# Mutating a nanobody against an Apibacter polyketide cyclase family protein

The target is a protein of the polyketide cyclase / dehydrase and lipid transport family, from Apibacter.

Target sequence: MNIKGEKILVNKSAEDIYTLASQPSEFKKFMPENIDKFDADEDGFVFALKGMPEIALKMKERIPFSKIILSSAKETLNFDLSLLIEKMTENSCEVQFTFDGKFNMFISAMVEKPLKNLIQSLTEGITKIS

Starting nanobody, numbered sequentially along the chain: QVQLQESGGGLVQPGGSLRLSCAASGFIFFFWPMSWVRQAPGEGREWVSSIEALVDIPYYADSVKGRFTIARDNVKNTLYLLMDSLKSDDTAVYYCARANNMDDRFRYDYWGQGTQVTVSS

The two are predicted to dock like this:
């Protein structure tokens, strides 16, 4: 399954967005208000949305000023959450959250709406960073 | 309201088989790792088996490997434990439990009431 969030222009440089998003502890700033838990270290973070189990994500790849990839900390749960960054000017960039998960058709149909809502919330959160 | 209700326990002879069921309600079942945990009289709780959220990968305690099979039906919201080649040390109350974390199958936030399994000659 693949979910692409809205591409959004932000009035921060690609370098600023990358520096912020490459630090797991700063990822809390993008999280929706309905978050029940957030704990981070150098390698990733654990969070829980209301009514959902706790889940751990780890930094999988950092491509400077361009891309951040987080994956499940558990190898048996196969998904990636990505932030794509495209420089527009010295003081602006376009950003897009995407989700890629290897789920069967039944599970994909059941998780699609909750995951789209999460992607939308992250997109809204990153646009509110002043 | 989260509810877990076990059934299928009973008295069985050594070498026999039982199938336990756990009916789940009040939560989105397939998002949550699920476990079977047992408690023999006068003893602490012992982890038996778990199944992961979403991808249904099973795990077993060494004492039951090859004899027990965990399964889940995400359409019926039901967790199963098929127990074969039962021994007297399998005698216990068996609990269905919901893990509160996708990455830790040993921490539980909700438990069923349990079902008794008795293996006696």

Every structure and outcome here is a computed prediction, not an experimental measurement.

## Round 1: F31D

The nanobody's F31, in CDR1, rests against target M52 and V111. What happens if it becomes aspartate?

Result: Computed binding goes down, and the nanobody can no longer be placed reliably. A charged carboxylate is probably a poor partner for these two hydrophobic side chains.

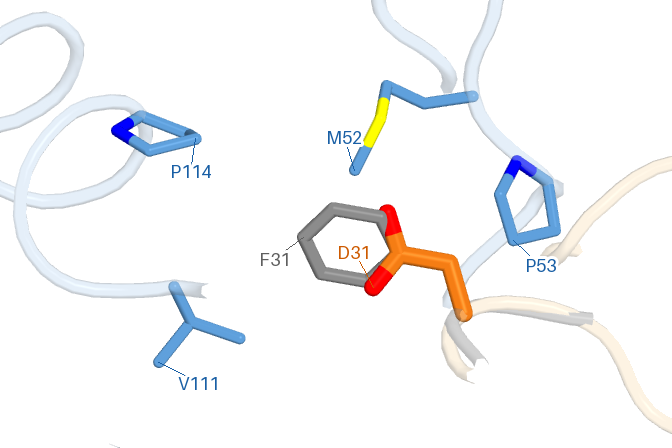
F31D overlaid on the earlier pose, with the old side chain gray, the new one orange, and target M52, P53, V111 and P114 blue. Throughout, dashed lines are the polar contacts of just the one model drawn; some don't hold up in repeat predictions, and the text doesn't count them.

## Round 2: M102I

In CDR3, M102 touches target P53 and I55, and its backbone hydrogen-bonds to that of target E54. How does isoleucine fare here?

Result: The mutation is predicted to impair binding, and the binding mode becomes uncertain. Both residues are hydrophobic, so shape is the likely issue: isoleucine branches next to the backbone and lacks methionine's flexible reach.

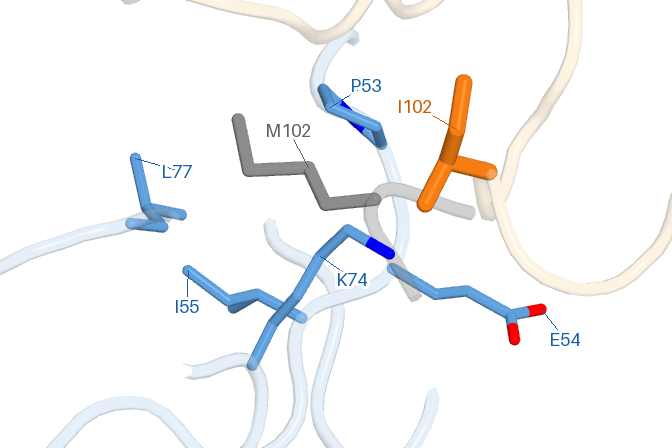
M102I overlaid on the earlier pose, near target P53, E54 and I55.

## Round 3: L54Q

The nanobody's L54, in CDR2, lies against target L77 and I107. What does glutamine do in its place?

Result: The modelled interaction gets weaker, with no dependable arrangement of the two proteins. A polar amide presumably gives up water here without finding good hydrogen-bond partners.

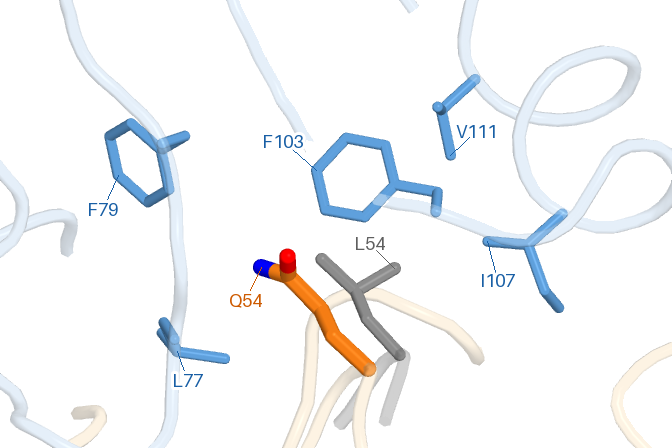
L54Q with target L77, F79, F103, I107 and V111.

## Round 4: W32I

W32 in CDR1 covers M52 and P53 in a target loop. What follows from exchanging it for isoleucine?

Result: This is predicted to be harmful, and the nanobody's position is left in doubt. The broad tryptophan ring may cover the loop in a way a smaller side chain cannot. The starting design remains the current lead.

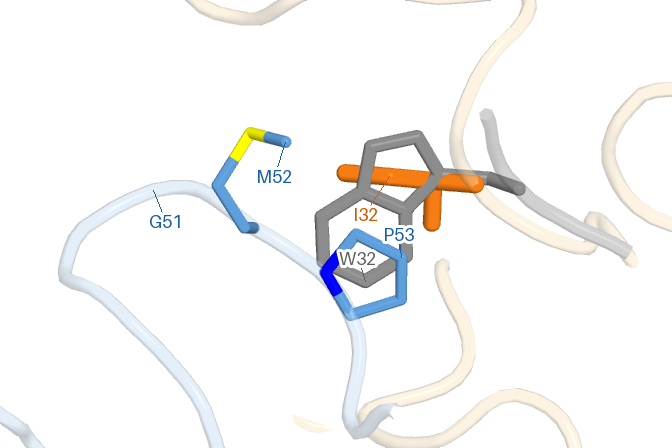
W32I beside target G51, M52 and P53.

## Round 5: E52D

E52 in CDR2 leans on two target residues, forming a salt bridge with K74 and a hydrogen bond with T76. What if it is shortened to aspartate?

Result: Computed binding goes up, and E52D joins the current lead. D52 keeps the salt bridge but lets go of T76. Elsewhere, nanobody L54 leaves target I107, and nanobody R107 nears the similarly charged target K37. These shifts do not readily explain the gain, though a shorter acid may hold the salt bridge at less cost in flexibility.

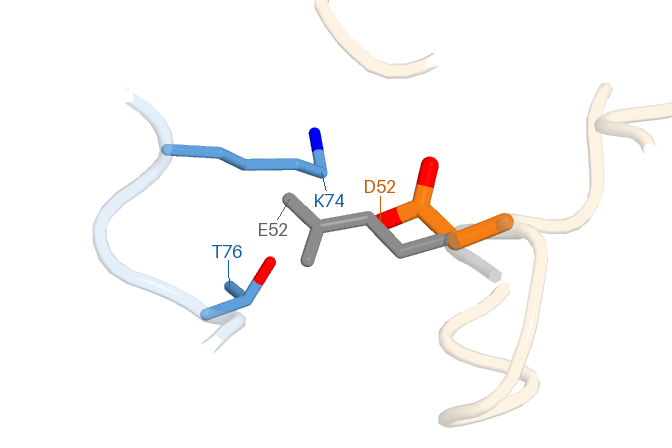
E52D with target K74 and T76.

## Round 6: N100S

N100 in CDR3 shares a backbone-to-backbone hydrogen bond with target E54. How does the interface respond to serine?

Result: The swap is predicted to be harmless but no real help, so it is not kept. The hydrogen bond persists, and nanobody F31 adds a contact with target M110. A bond between backbones probably depends little on this side chain.

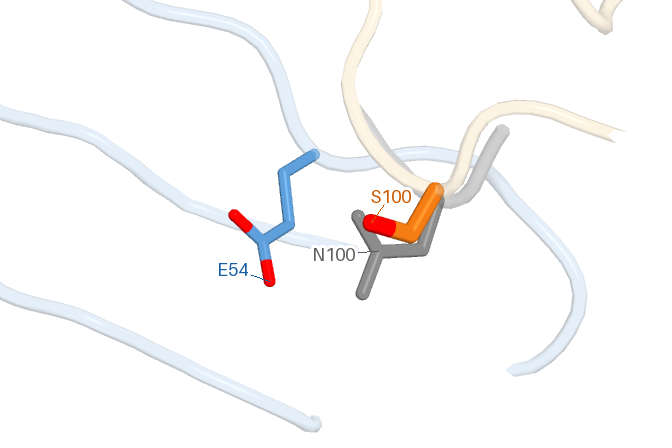
N100S next to target E54.

## Round 7: F31A

In the current lead, the ring of F31 meets target M52, V111 and P114. What is the effect of trimming it to alanine?

Result: The modelled interaction weakens, and F31 stays. A31 reaches only M52. Nanobody L54 picks up target F103 and I107, but that apparently cannot make up for the lost packing against the target helix.

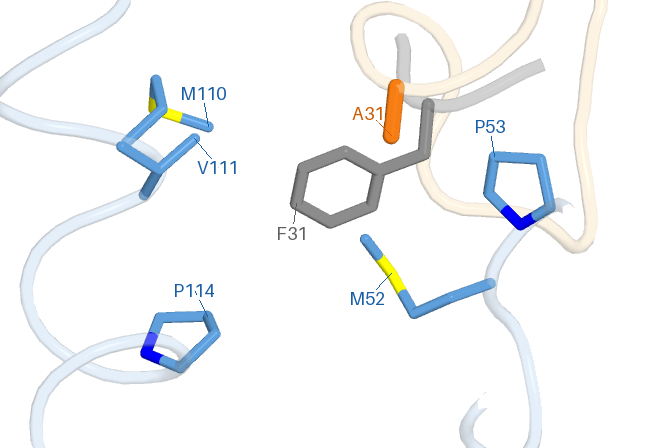
F31A among target M52, P53, M110, V111 and P114.

## Round 8: F30V

The neighbouring CDR1 residue, F30, sits on I107 and M110 of the target helix. What does valine do here?

Result: Computed binding goes up sharply, and F30V is carried forward with E52D. V30 retains both contacts, while nanobody L54 gains target F103 and framework residue N74 gains target M110. A more compact hydrophobic group may let nearby parts of the nanobody settle against the target.

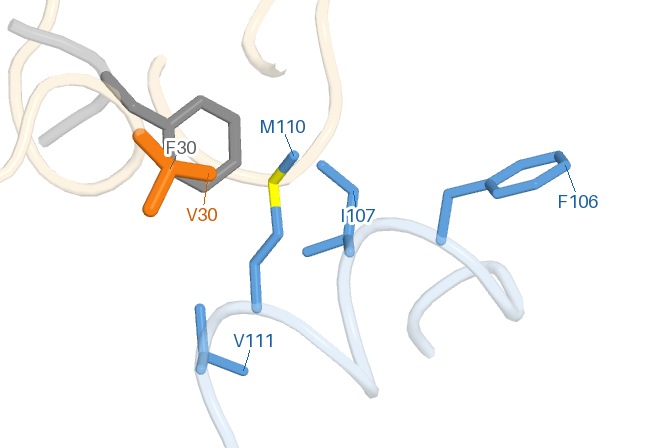
F30V against target F106, I107, M110 and V111.

## Round 9: N101K

N101 in CDR3 touches target E54 and hydrogen-bonds to it. What happens with a lysine facing that acid?

Result: The mutation is predicted to be very harmful and is dropped. K101 forms a salt bridge with E54 but also approaches the positive target K37. Nanobody I28 and F31 gain contacts, yet V30 loses target M110, W32 loses target G51, and D103 loses its hydrogen bond to target A56. Charge repulsion and a shifted fit likely outweigh the new ion pair.

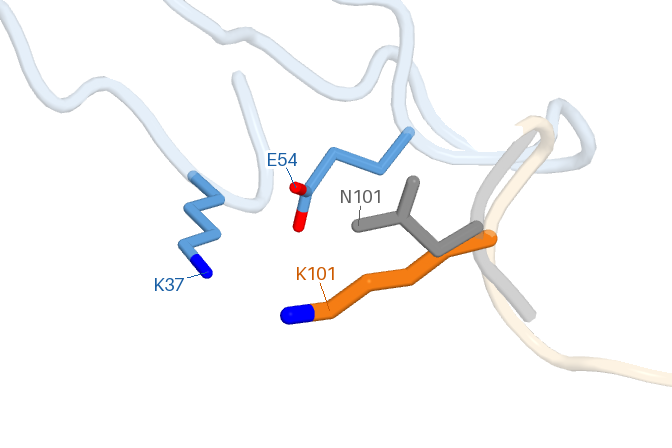
N101K with target K37 and E54.

## Round 10: V55T

V55 in CDR2 only grazes target T76 and L77. How does threonine, similar in shape but polar, compare?

Result: The modelled interaction gets much weaker, so valine stays. T55 brushes the same two residues, and the contacts do not explain the drop.

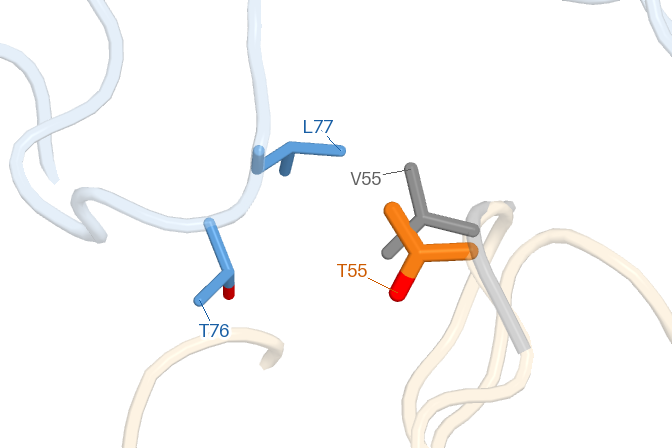
V55T near target T76 and L77.

## Round 11: N101S

The nanobody's N101 still lies against target E54 with its hydrogen bond intact. What if it becomes serine?

Result: This is predicted to improve binding, and N101S enters the current lead. S101 loses the hydrogen bond and merely skims target P53 and E54, while nanobody F31 now reaches target L115. Taken with the lysine result, this suggests that a small, neutral residue leaves room for a better fit nearby.

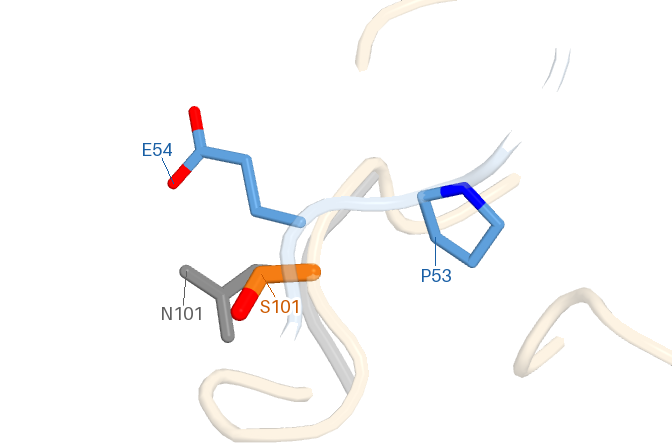
N101S beside target P53 and E54.

## Round 12: D103Y

D103 in CDR3 contacts target A56 and hydrogen-bonds to its backbone. What comes of putting tyrosine there?

Result: Computed binding falls, and the current lead is unchanged. Y103 lies against target V46 and A56 and hydrogen-bonds to target E54, but the bond to the A56 backbone is gone. That bond may be worth more than the added contacts.

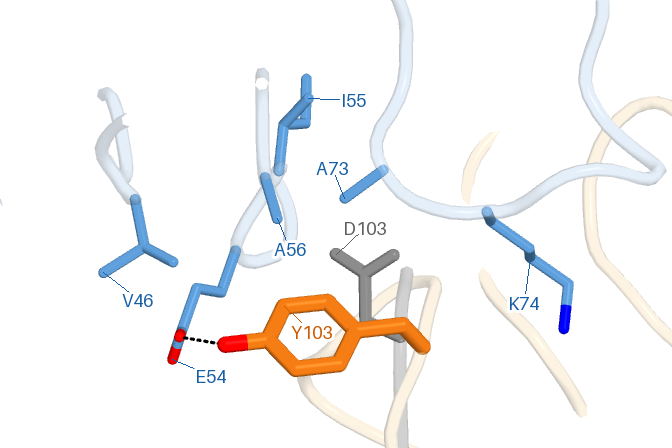
D103Y with target V46, E54, I55 and A56.

## Round 13: D103K

With nanobody D103 still bonded to the backbone of target A56, what does reversing its charge with lysine do?

Result: Lysine is predicted to impair binding and is not kept. K103 touches target A56, A73 and K74, and nanobody D52 and V55 engage target T76. As with tyrosine, the bond to the A56 backbone disappears, which points to a shared cause.

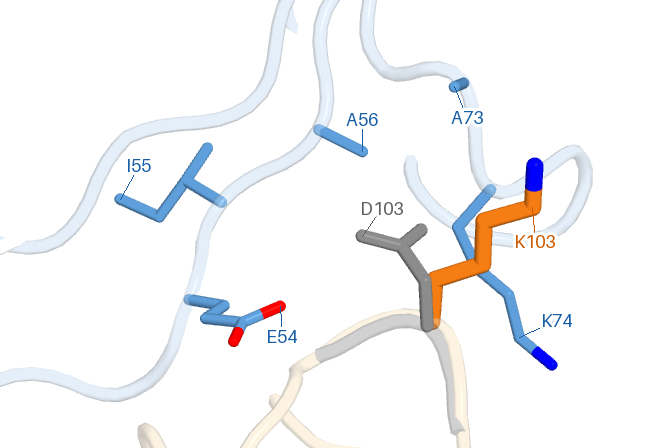
D103K with target A56, A73 and K74.

## Round 14: M102V

The nanobody's M102 continues to rest on target P53 and I55, with its backbone bonded to target E54. How does valine fare?

Result: The modelled interaction becomes far weaker, and no trustworthy placement emerges, so methionine stays. Valine, like isoleucine, branches beside the backbone, supporting the idea that this site suits a long, flexible chain.

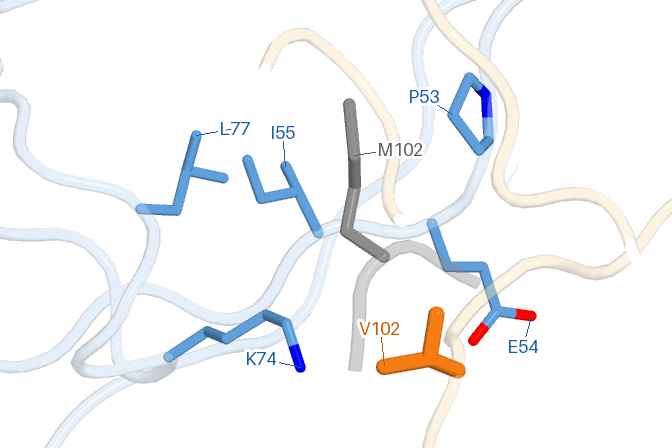
M102V overlaid on the earlier pose, near target P53, E54 and I55.

## Round 15: N100Q

The nanobody's N100 holds target E54 backbone to backbone. What if its side chain is lengthened to glutamine?

Result: Computed binding is essentially unchanged, and the current lead keeps N100. Q100 makes the same hydrogen bond, and nanobody I28 gains a contact with target P114. As with serine, the backbone seems to do the work.

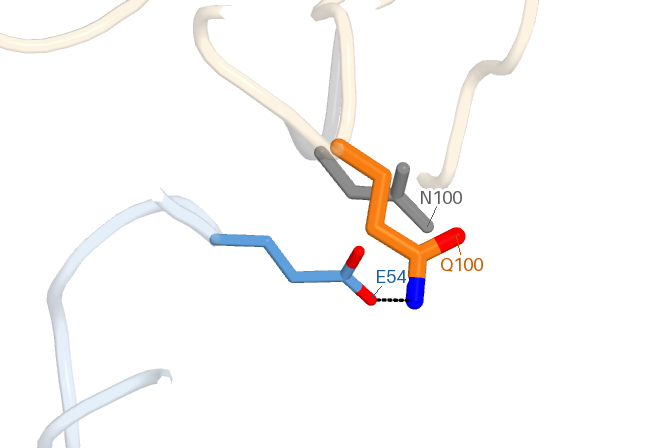
N100Q next to target E54.

## Round 16: F31S

The nanobody's F31 now nestles among target M52, V111, P114 and L115. What happens when serine replaces it?

Result: The mutation is predicted to be strongly harmful, and F31 is retained. S31 makes only glancing contact with target M52, P53 and V111. Nanobody N74 moves from target M110 to F106, and V30 loses target V111. Together with aspartate and alanine, serine suggests that this patch needs a large hydrophobic group.

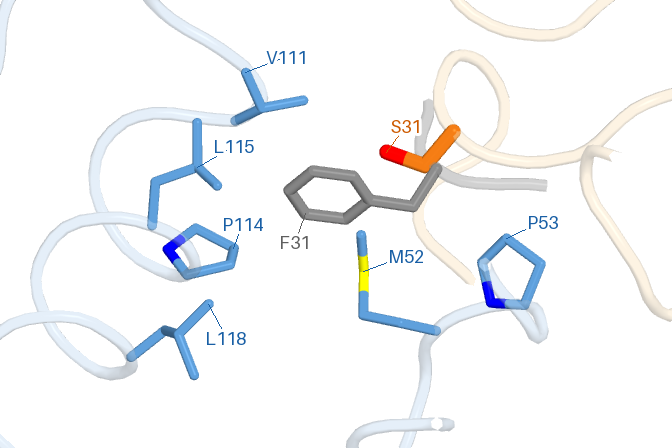
F31S among target M52, P53, V111, P114, L115 and L118.

## What this target wants from a binder

The best design in the series combines F30V, E52D and N101S, and its computed binding is far stronger than that of the starting nanobody.

Final sequence: QVQLQESGGGLVQPGGSLRLSCAASGFIFVFWPMSWVRQAPGEGREWVSSIDALVDIPYYADSVKGRFTIARDNVKNTLYLLMDSLKSDDTAVYYCARANSMDDRFRYDYWGQGTQVTVSS

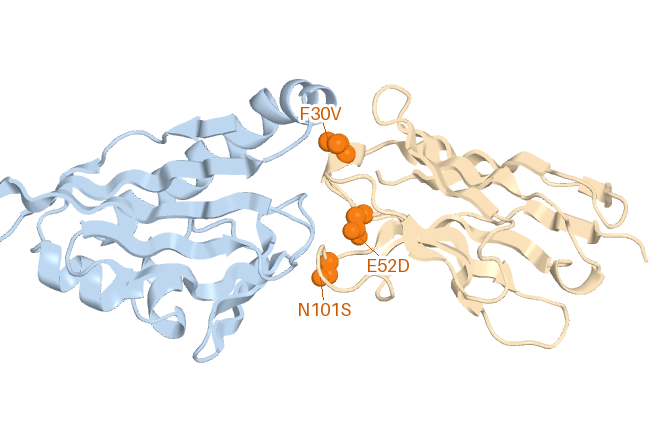
The final complex, with the target pale blue, the nanobody pale orange, and side chains that differ from the start as orange spheres.

The predictions favor hydrophobic side chains sized to each site. In CDR1, that means a large ring at F31 against target M52, V111, P114 and L115, another at W32 over target G51 to P53, and a compact V30 on target M110 and V111. In CDR2, they favor leucine at 54 against target L77 and F103, valine at 55, and a short acid at 52 paired with target K74.

In CDR3, the favored arrangement holds target E54 through the backbones of residues 100 and 102. Position 100 tolerates asparagine, serine or glutamine, while 101 does best as a small, neutral serine. Methionine suits 102, against target P53 and I55, and aspartate suits 103, where it bonds to the backbone of target A56.

On the nanobody, the predictions argue against shrinking the rings at 31 and 32, adding polarity at 31, 54 or 55, branching next to the backbone at 102, placing lysine at 101 near target K37, and trading the hydrogen bond at 103 for extra bulk.